# Minibinder substitutions against ATP synthase subunit delta

The target is bacterial ATP synthase subunit delta.

Target sequence: MADITTAERYARALVELAAEEDAIEHTSSDVLRVYSLLTDRESPLLPALAHPGFSPEERMAVLNDVLAILNLRVTVANFLRVVLEKGRAGMLPLVLDATLRLADAQSGRVRAKVTTAMPLSDGLKELVRQALSASVGKEVIITERIDASILGGVIAEVEGRVFDGSVRSRLDALRQELLSANLSLGGEA

Starting binder sequence: MSPEEKKEELVEDFKEKMREFSRKFREAAESGGGPHEEFRRILREFRRALREFRRKLEELEEEERRQ

Structure prediction before any mutation:
């Protein structure tokens, strides 16, 4: 199956159009709103648009009713109609997720999922963002997640890479820093 | 009731209807051998709810302009 490759082609087309219109941010905002509705398990929208028991006309009618509520950019609305016309409504979650990722990449940004045991202060959040940005060479947008079960510290995931700032990783990093600086601190073991 | 409170109530009522339709679609899919007409009936009801929500929102916005 080439579903991911196909989804990326649709997403690239939308991002290119948005860039030509100087509207990447507005397009990303619209796309996120639709994506949220389609991926919400308590929403009937994805089954109404994608279930094989509905005709293409019935699906398009649902989409047009939703578009009348959402006040999207005309380019985004027409893009969604094209995806339905091609019979690919079931791919919309993949297409829209790829669109969000490509729009961020066009702006030189990447999303980072940062998991902590407790909320980060604004100052520490900025330090983490700067460290991640330096490591990946791109501006980072932090999406914070609280998980009290981790043993203190910070776990970050960016572009499939994991940066583990838990207590153990900090001790290992401090140990390596001390060894390269030839400084004496309390014992390791 | 303020216009913002009226809109919030309308949105909350609509969210409840959306949950109900999601449940109806799932139950229809699980019934096995259920007719396609049941799915279409649920779909028609969902479309009607969408249009009604849009109409009510427009009425609240028009009322605000007159006030």
């Amino acid at each position: 199956m080439a579903d991911i490759t196909t989804a990326e082609r649709y997403a690239r087309a939308l991002v290119e159009l948005a860039a030509e219109e100087d509207a990447i941010e507005h397009t990303s905002s619209d796309v996120l709103r639709v994506y949220s509705l389609l991926t919400d398990r308590e929403s009937p929208l994805l089954p109404a648009l994608a279930h094989p028991g509905f005709s293409p006309e019935e699906r398009m009618a649902v989409l047009n009713d939703v578009l009348a509520i959402l006040n999207l950019r005309v380019t985004v609305a027409n893009f969604l109609r094209v995806v339905l016309e091609k019979g690919r409504a079931g791919m919309l979650p993949l297409v829209l997720d790829a669109t969000l990722r490509l729009a961020d990449a066009q702006s030189g940004r990447v999303r980072a999922k940062v998991t902590t045991a407790m909320p980060l202060s604004d100052g520490l959040k900025e330090l983490v963002r700067q460290a991640l940005s330096a490591s990946v060479g791109k501006e980072v947008i932090i999406t914070e997640r609280i998980d009290a079960s981790i043993l203190g510290g910070v776990i970050a995931e960016v572009e499939g890479r994991v940066f583990d700032g838990s207590v153990r990783s900090r001790l290992d990093a401090l140990r390596q820093e001390l060894l390269s600086a030839n400084l004496s601190l309390g014992g390791e073991a | 009731m303020s216009p913002e409170e009226k809109k919030e109530e309308l949105v909350e009522d609509f969210k409840e209807k959306m949950r109900e339709f999601s449940r109806k679609f799932r139950e229809a899919a699980e019934s096995g051998g259920g007719p396609h007409e049941e799915f279409r009936r649920i779909l028609r009801e969902f479309r009607r709810a969408l249009r009604e929500f849009r109409r009510k929102l427009e009425e609240l916005e028009e009322e605000e302009r007159r006030q």

All structures and changes in binding described here are predicted by computation, not measured.

## Trial 1: methionine 18 to tyrosine, histidine 36 to tyrosine

The starting design is the first parent. Met18, in its first helix, packs against target Ser43 and Pro44, while His36, in its second, grazes target Gly53.

The two substitutions are predicted to make the binder far less potent at binding. No reliable bound arrangement emerges. A bulky tyrosine may crowd either target loop, but the pair cannot show which.

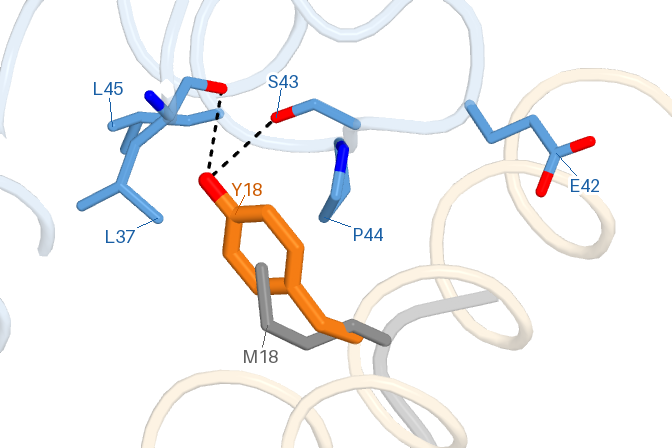
Methionine 18 to tyrosine, with the old side chain gray, the new one orange and target residues, including Ser43 and Pro44, blue. Each close-up shows one of several predicted models, with close polar atoms joined by dashes; the description keeps to bonds found in a majority of the models.

## Trial 2: serine 22 to leucine, arginine 51 to alanine

Binder Ser22 hydrogen-bonds to the backbone of target Arg41 and lies against Glu42 and Pro44. Binder Arg51, in the second helix, forms a salt bridge with target Asp65.

Together the substitutions greatly weaken predicted binding, leaving the binder's placement uncertain. Neither new side chain can hydrogen-bond, so either lost polar contact could be responsible.

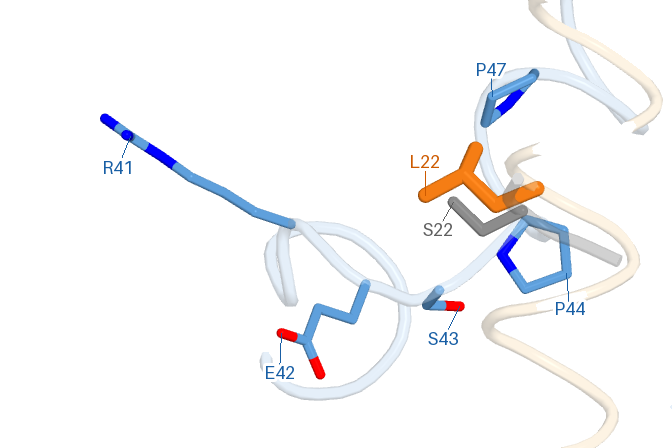
Serine 22 to leucine near target Arg41, Glu42 and Pro44.

## Trial 3: serine 22 to asparagine

This trial changes only binder Ser22, the partner of the target's Arg41 backbone.

Neither parent nor variant is clearly the better binder in the prediction. Asn22 keeps the hydrogen bond and the packing, and also touches target Ser43. A small amide apparently does the hydroxyl's job, and the parent stays.

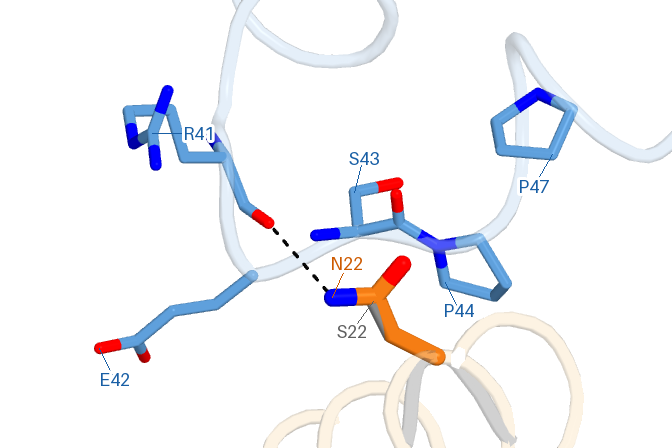
Serine 22 to asparagine beside target Arg41 to Pro44.

## Trial 4: phenylalanine 21 to glycine, phenylalanine 25 to leucine

Both rings project from the binder's first helix onto target Pro44, and Phe25 also reaches target Phe54.

Relative to the parent, the modelled interaction is weaker, with no dependable bound structure. Both substitutions remove hydrophobic surface, and glycine may also loosen the helix, but their effects cannot be separated.

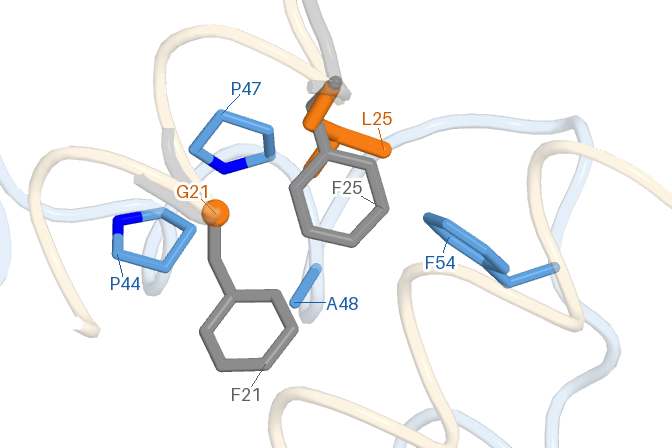
Phenylalanine 21 to glycine and phenylalanine 25 to leucine near target Pro44 and Phe54.

## Trial 5: arginine 47 to aspartate

Binder Arg47 lies across Ala61 and Val62 of a target helix and forms a salt bridge with target Asp65.

With aspartate here, predicted binding drops, and the complex cannot be modelled with confidence. The likely cause is that a short, negative side chain gives up the packing and repels Asp65.

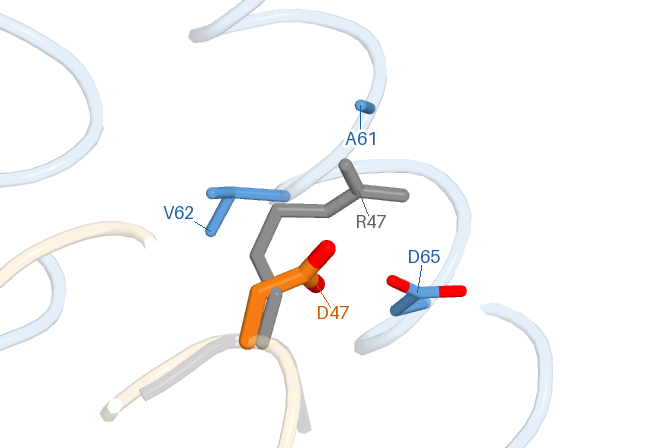
Arginine 47 to aspartate by target Ala61, Val62 and Asp65.

## Trial 6: leucine 43 to valine

Binder Leu43 sits among target Ala48, Phe54, Glu58 and Val62.

The variant's computed association is on par with the parent's. Val43 reaches only Phe54, but binder Phe25 gains contacts with target Pro47 and Ala48, which may compensate. Leucine is retained.

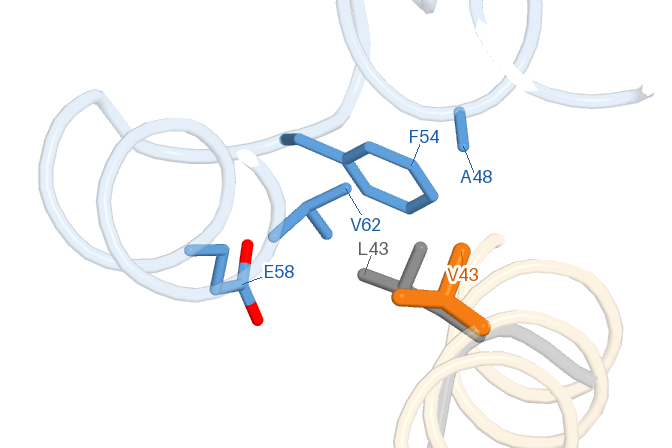
Leucine 43 to valine among target Ala48, Phe54, Glu58 and Val62.

## Trial 7: phenylalanine 46 to leucine

Phe46, in the binder's second helix, packs against target Pro44 and Ala48.

Leucine renders the binder more potent in predicted binding, and the variant becomes the parent. Leu46 touches only Pro44, so added contact does not explain the gain. A smaller hydrophobic side chain may let the surfaces settle together more comfortably.

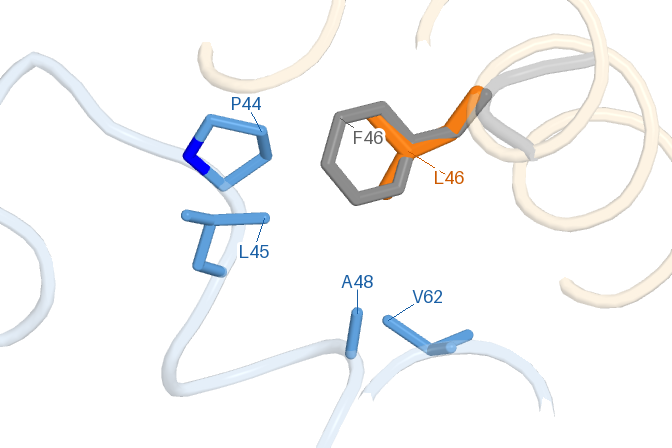
Phenylalanine 46 to leucine near target Pro44 and Ala48.

## Trial 8: methionine 18 to isoleucine, serine 22 to lysine

In the new parent, binder Met18 touches target Pro44, and binder Ser22 lies against target Glu42, Ser43 and Pro44.

The pair is predicted to weaken binding sharply, and no convincing complex forms. Branched isoleucine may fit poorly, or lysine may be too long for a position so close to the target loop.

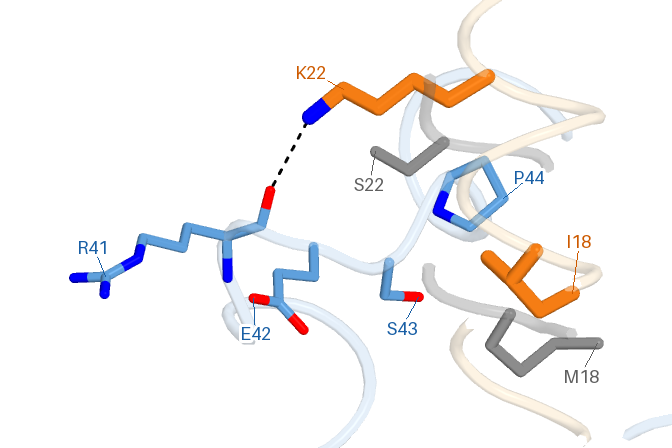
Methionine 18 to isoleucine and serine 22 to lysine beside target Arg41 to Pro44.

## Trial 9: phenylalanine 39 to serine, arginine 51 to glutamine

In the binder's second helix, Phe39 packs on target Phe54, and Arg51 makes its salt bridge with target Asp65.

Of the two designs, the variant is by far the better predicted binder, and it becomes the parent. Ser39 still touches Phe54, and binder Arg40 now packs there too. Gln51 hydrogen-bonds to Asp65, which keeps its salt bridge with binder Arg47. Removing the ring may relieve crowding, and Asp65 may need only one charged partner, but neither substitution is tested alone.

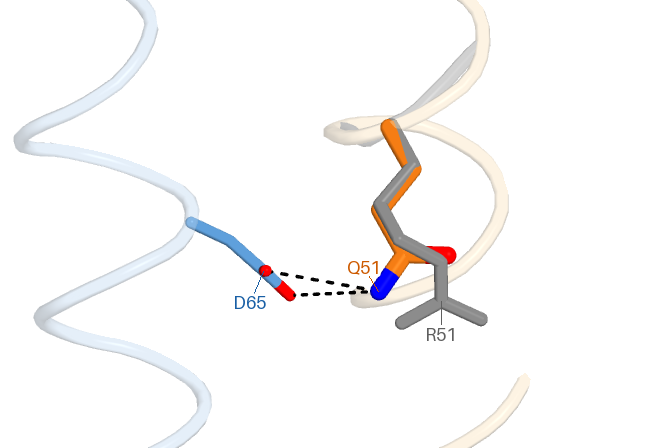
Arginine 51 to glutamine beside target Asp65.

## Trial 10: serine 22 to asparagine, glutamate 45 to glutamine

Binder Ser22 hydrogen-bonds to the target's Arg41 backbone in this parent, while binder Glu45 has no lasting target contact.

The predicted interaction is neither stronger nor weaker than the parent's. Asn22 preserves the bond, and Gln45 stays clear of the target, so its lost charge probably matters little. Binder Leu50 gains a contact with target Leu45, without evident benefit.

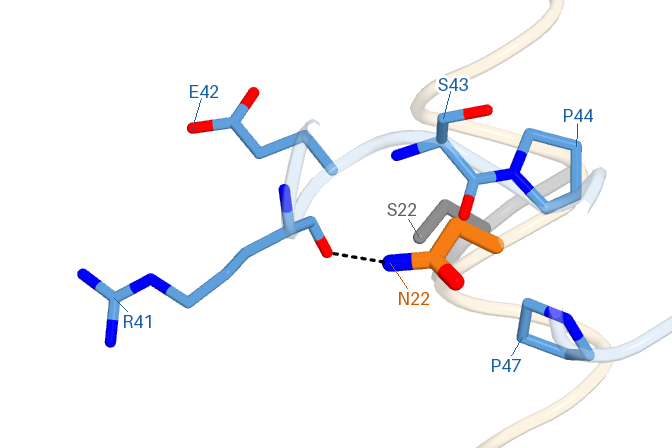
Serine 22 to asparagine near target Arg41 and Glu42.

## Trial 11: serine 22 to asparagine, arginine 40 to histidine

Binder Ser22 holds the target loop at Arg41. Binder Arg40 packs on target Phe54 and forms a salt bridge with target Glu58.

Computed binding stays about level. Asn22 keeps serine's contacts, while His40 stays on Phe54 and hydrogen-bonds to Glu58. Both polar links survive, which probably explains the tolerance.

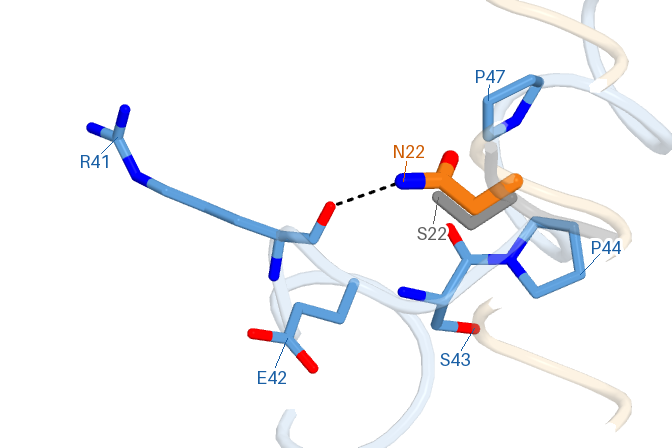
Serine 22 to asparagine with target Arg41, Ser43 and Pro44.

## Trial 12: valine 11 to isoleucine, phenylalanine 21 to leucine

In the binder's first helix, Val11 makes no consistent contact with the target, and Phe21 rests on target Pro44.

The variant is expected to associate about as well as the parent. Ile11 remains off the interface, and Leu21 still covers Pro44, suggesting that a ring is unnecessary there. Binder Leu46 and Leu50 pick up target Leu45, while binder Leu43 loses target Ala48.

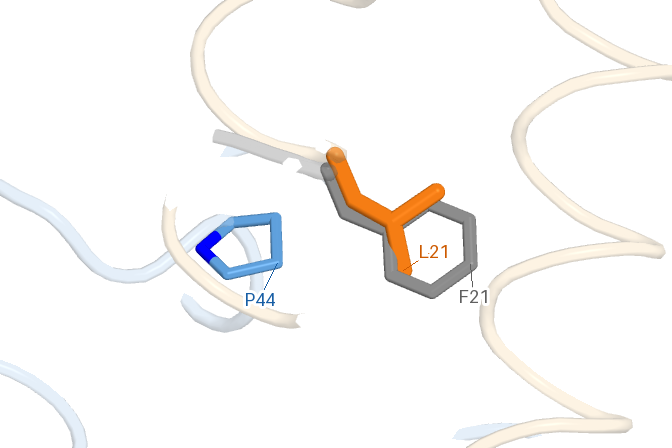
Phenylalanine 21 to leucine against target Pro44.

## Trial 13: arginine 40 to histidine

Binder Arg40, which contacts target Phe54 and Glu58, now changes alone.

Histidine leaves the binder neither more nor less potent in predicted binding. His40 again packs on Phe54 and hydrogen-bonds to Glu58, and binder Pro35 comes to touch target Gly53. A hydrogen bond seems an adequate replacement for this salt bridge.

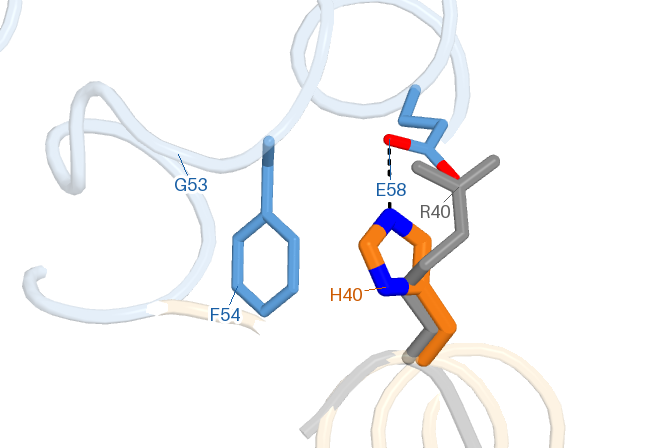
Arginine 40 to histidine near target Gly53, Phe54 and Glu58.

## Trial 14: serine 22 to asparagine

The single substitution is repeated in the parent carrying Ser39, Leu46 and Gln51, where Ser22 bonds to target Arg41 and lies along Glu42 to Pro44.

It has no clear effect on predicted binding. Asn22 reproduces all these contacts, so the two residues appear interchangeable here too.

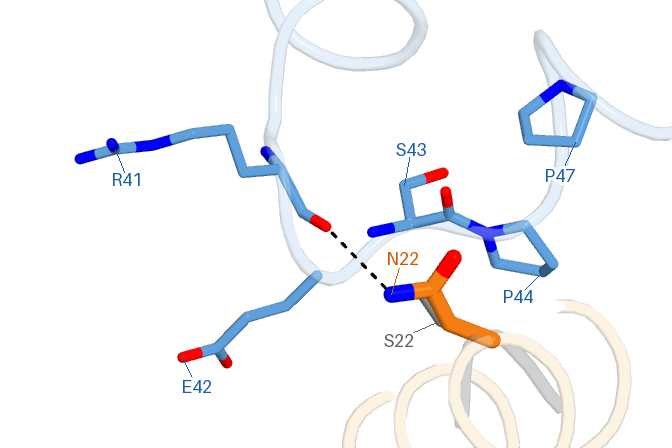
Serine 22 to asparagine along target Arg41 to Pro44.

## Trial 15: valine 11 to isoleucine, serine 22 to asparagine

Binder Val11 lies outside the interface, and binder Ser22 supplies the hydrogen bond to target Arg41.

The prediction does not separate variant from parent. Ile11 makes no lasting target contact, Asn22 keeps the bond, and binder Pro35 meets target Gly53. The interface probably changes too little to matter, and the parent stays.

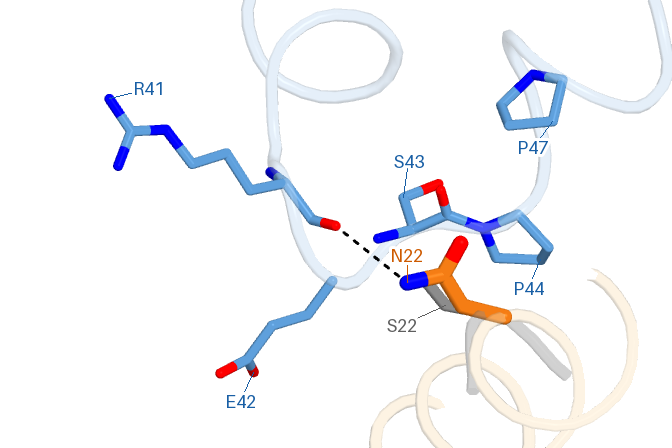
Serine 22 to asparagine by target Arg41, Glu42 and Pro44.

## Trial 16: leucine 50 to serine

Leu50, in the binder's second helix, packs against Asp65, Val66 and Ile69 of a target helix.

Relative to the parent, serine makes the predicted interaction much weaker, and no trustworthy binding position is found. A small polar side chain probably leaves the greasy patch of Val66 and Ile69 uncovered.

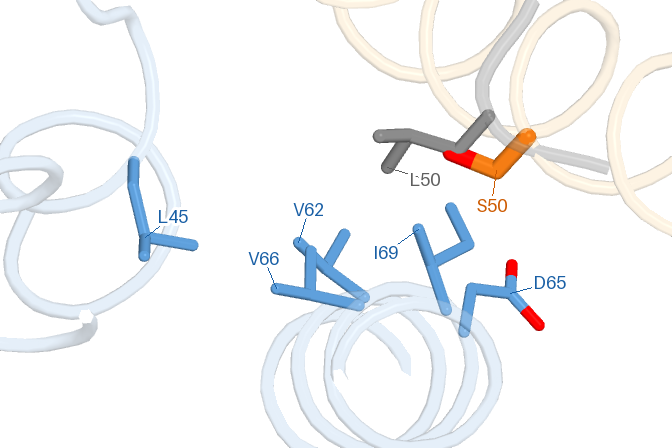
Leucine 50 to serine facing target Asp65, Val66 and Ile69.

## Trial 17: phenylalanine 25 to methionine, arginine 40 to tyrosine

Binder Phe25 covers target Pro44, Ala48 and Phe54. Binder Arg40 touches target Phe54 and pairs with Glu58.

With both substitutions, predicted binding drops steeply. Met25 keeps Ala48 and Phe54 but trades Pro44 for target Pro47. Tyr40 leaves Phe54 and merely packs on Glu58, without the polar bond that arginine and histidine make. Either the lost ring at 25 or the lost bond at 40 could account for the drop.

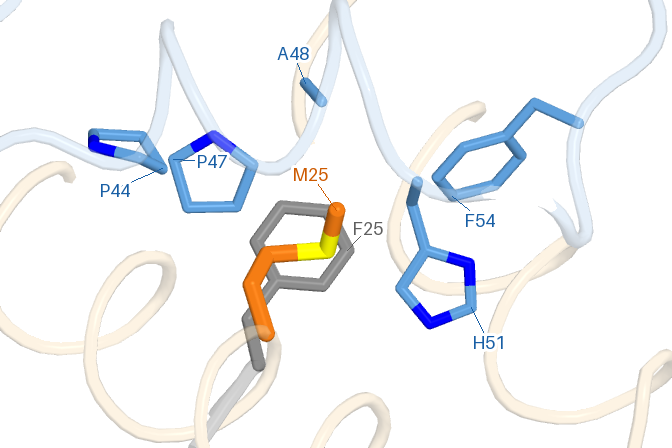
Phenylalanine 25 to methionine among target Pro44, Pro47, Ala48 and Phe54.

## The resulting design

The best design comes from trial 9 and carries phenylalanine 39 to serine, phenylalanine 46 to leucine and arginine 51 to glutamine. It is predicted to bind far better than the starting design, with a confidently modelled interface.

Final binder sequence: MSPEEKKEELVEDFKEKMREFSRKFREAAESGGGPHEESRRILRELRRALQEFRRKLEELEEEERRQ

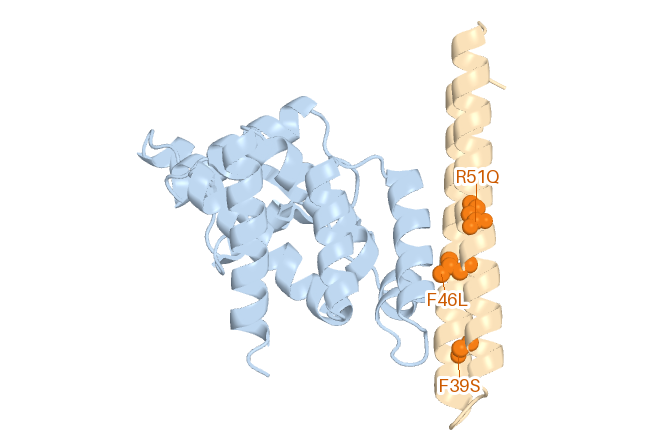
The final complex, with the target pale blue, the binder pale orange and the side chains that differ from the start as orange spheres.

## What this target wants from a binder

The predictions favor hydrophobic cover over two areas. Binder Met18, Phe21, Phe25, Leu43 and Leu46 cover target Pro44, Ala48 and Phe54, while binder Leu50 and Phe53 cover the patch at target Val66 and Ile69. Moderate size often suffices: leucine is preferred to phenylalanine at 46 and tolerated at 21, and valine is tolerated at 43.

The favored polar side chains are serine or asparagine at binder position 22 for the target's Arg41 backbone, arginine or histidine at 40 for target Glu58, and arginine at 47 for target Asp65. Ser39 and Gln51 are favored as a pair.

The clearest things to avoid are an acid at binder position 47 and a small polar residue at 50. Replacing Met18 or Phe25, or putting leucine or lysine at 22, also warrants caution, as do Gly21, Tyr36, Tyr40 and Ala51, although these predicted losses all come from paired substitutions.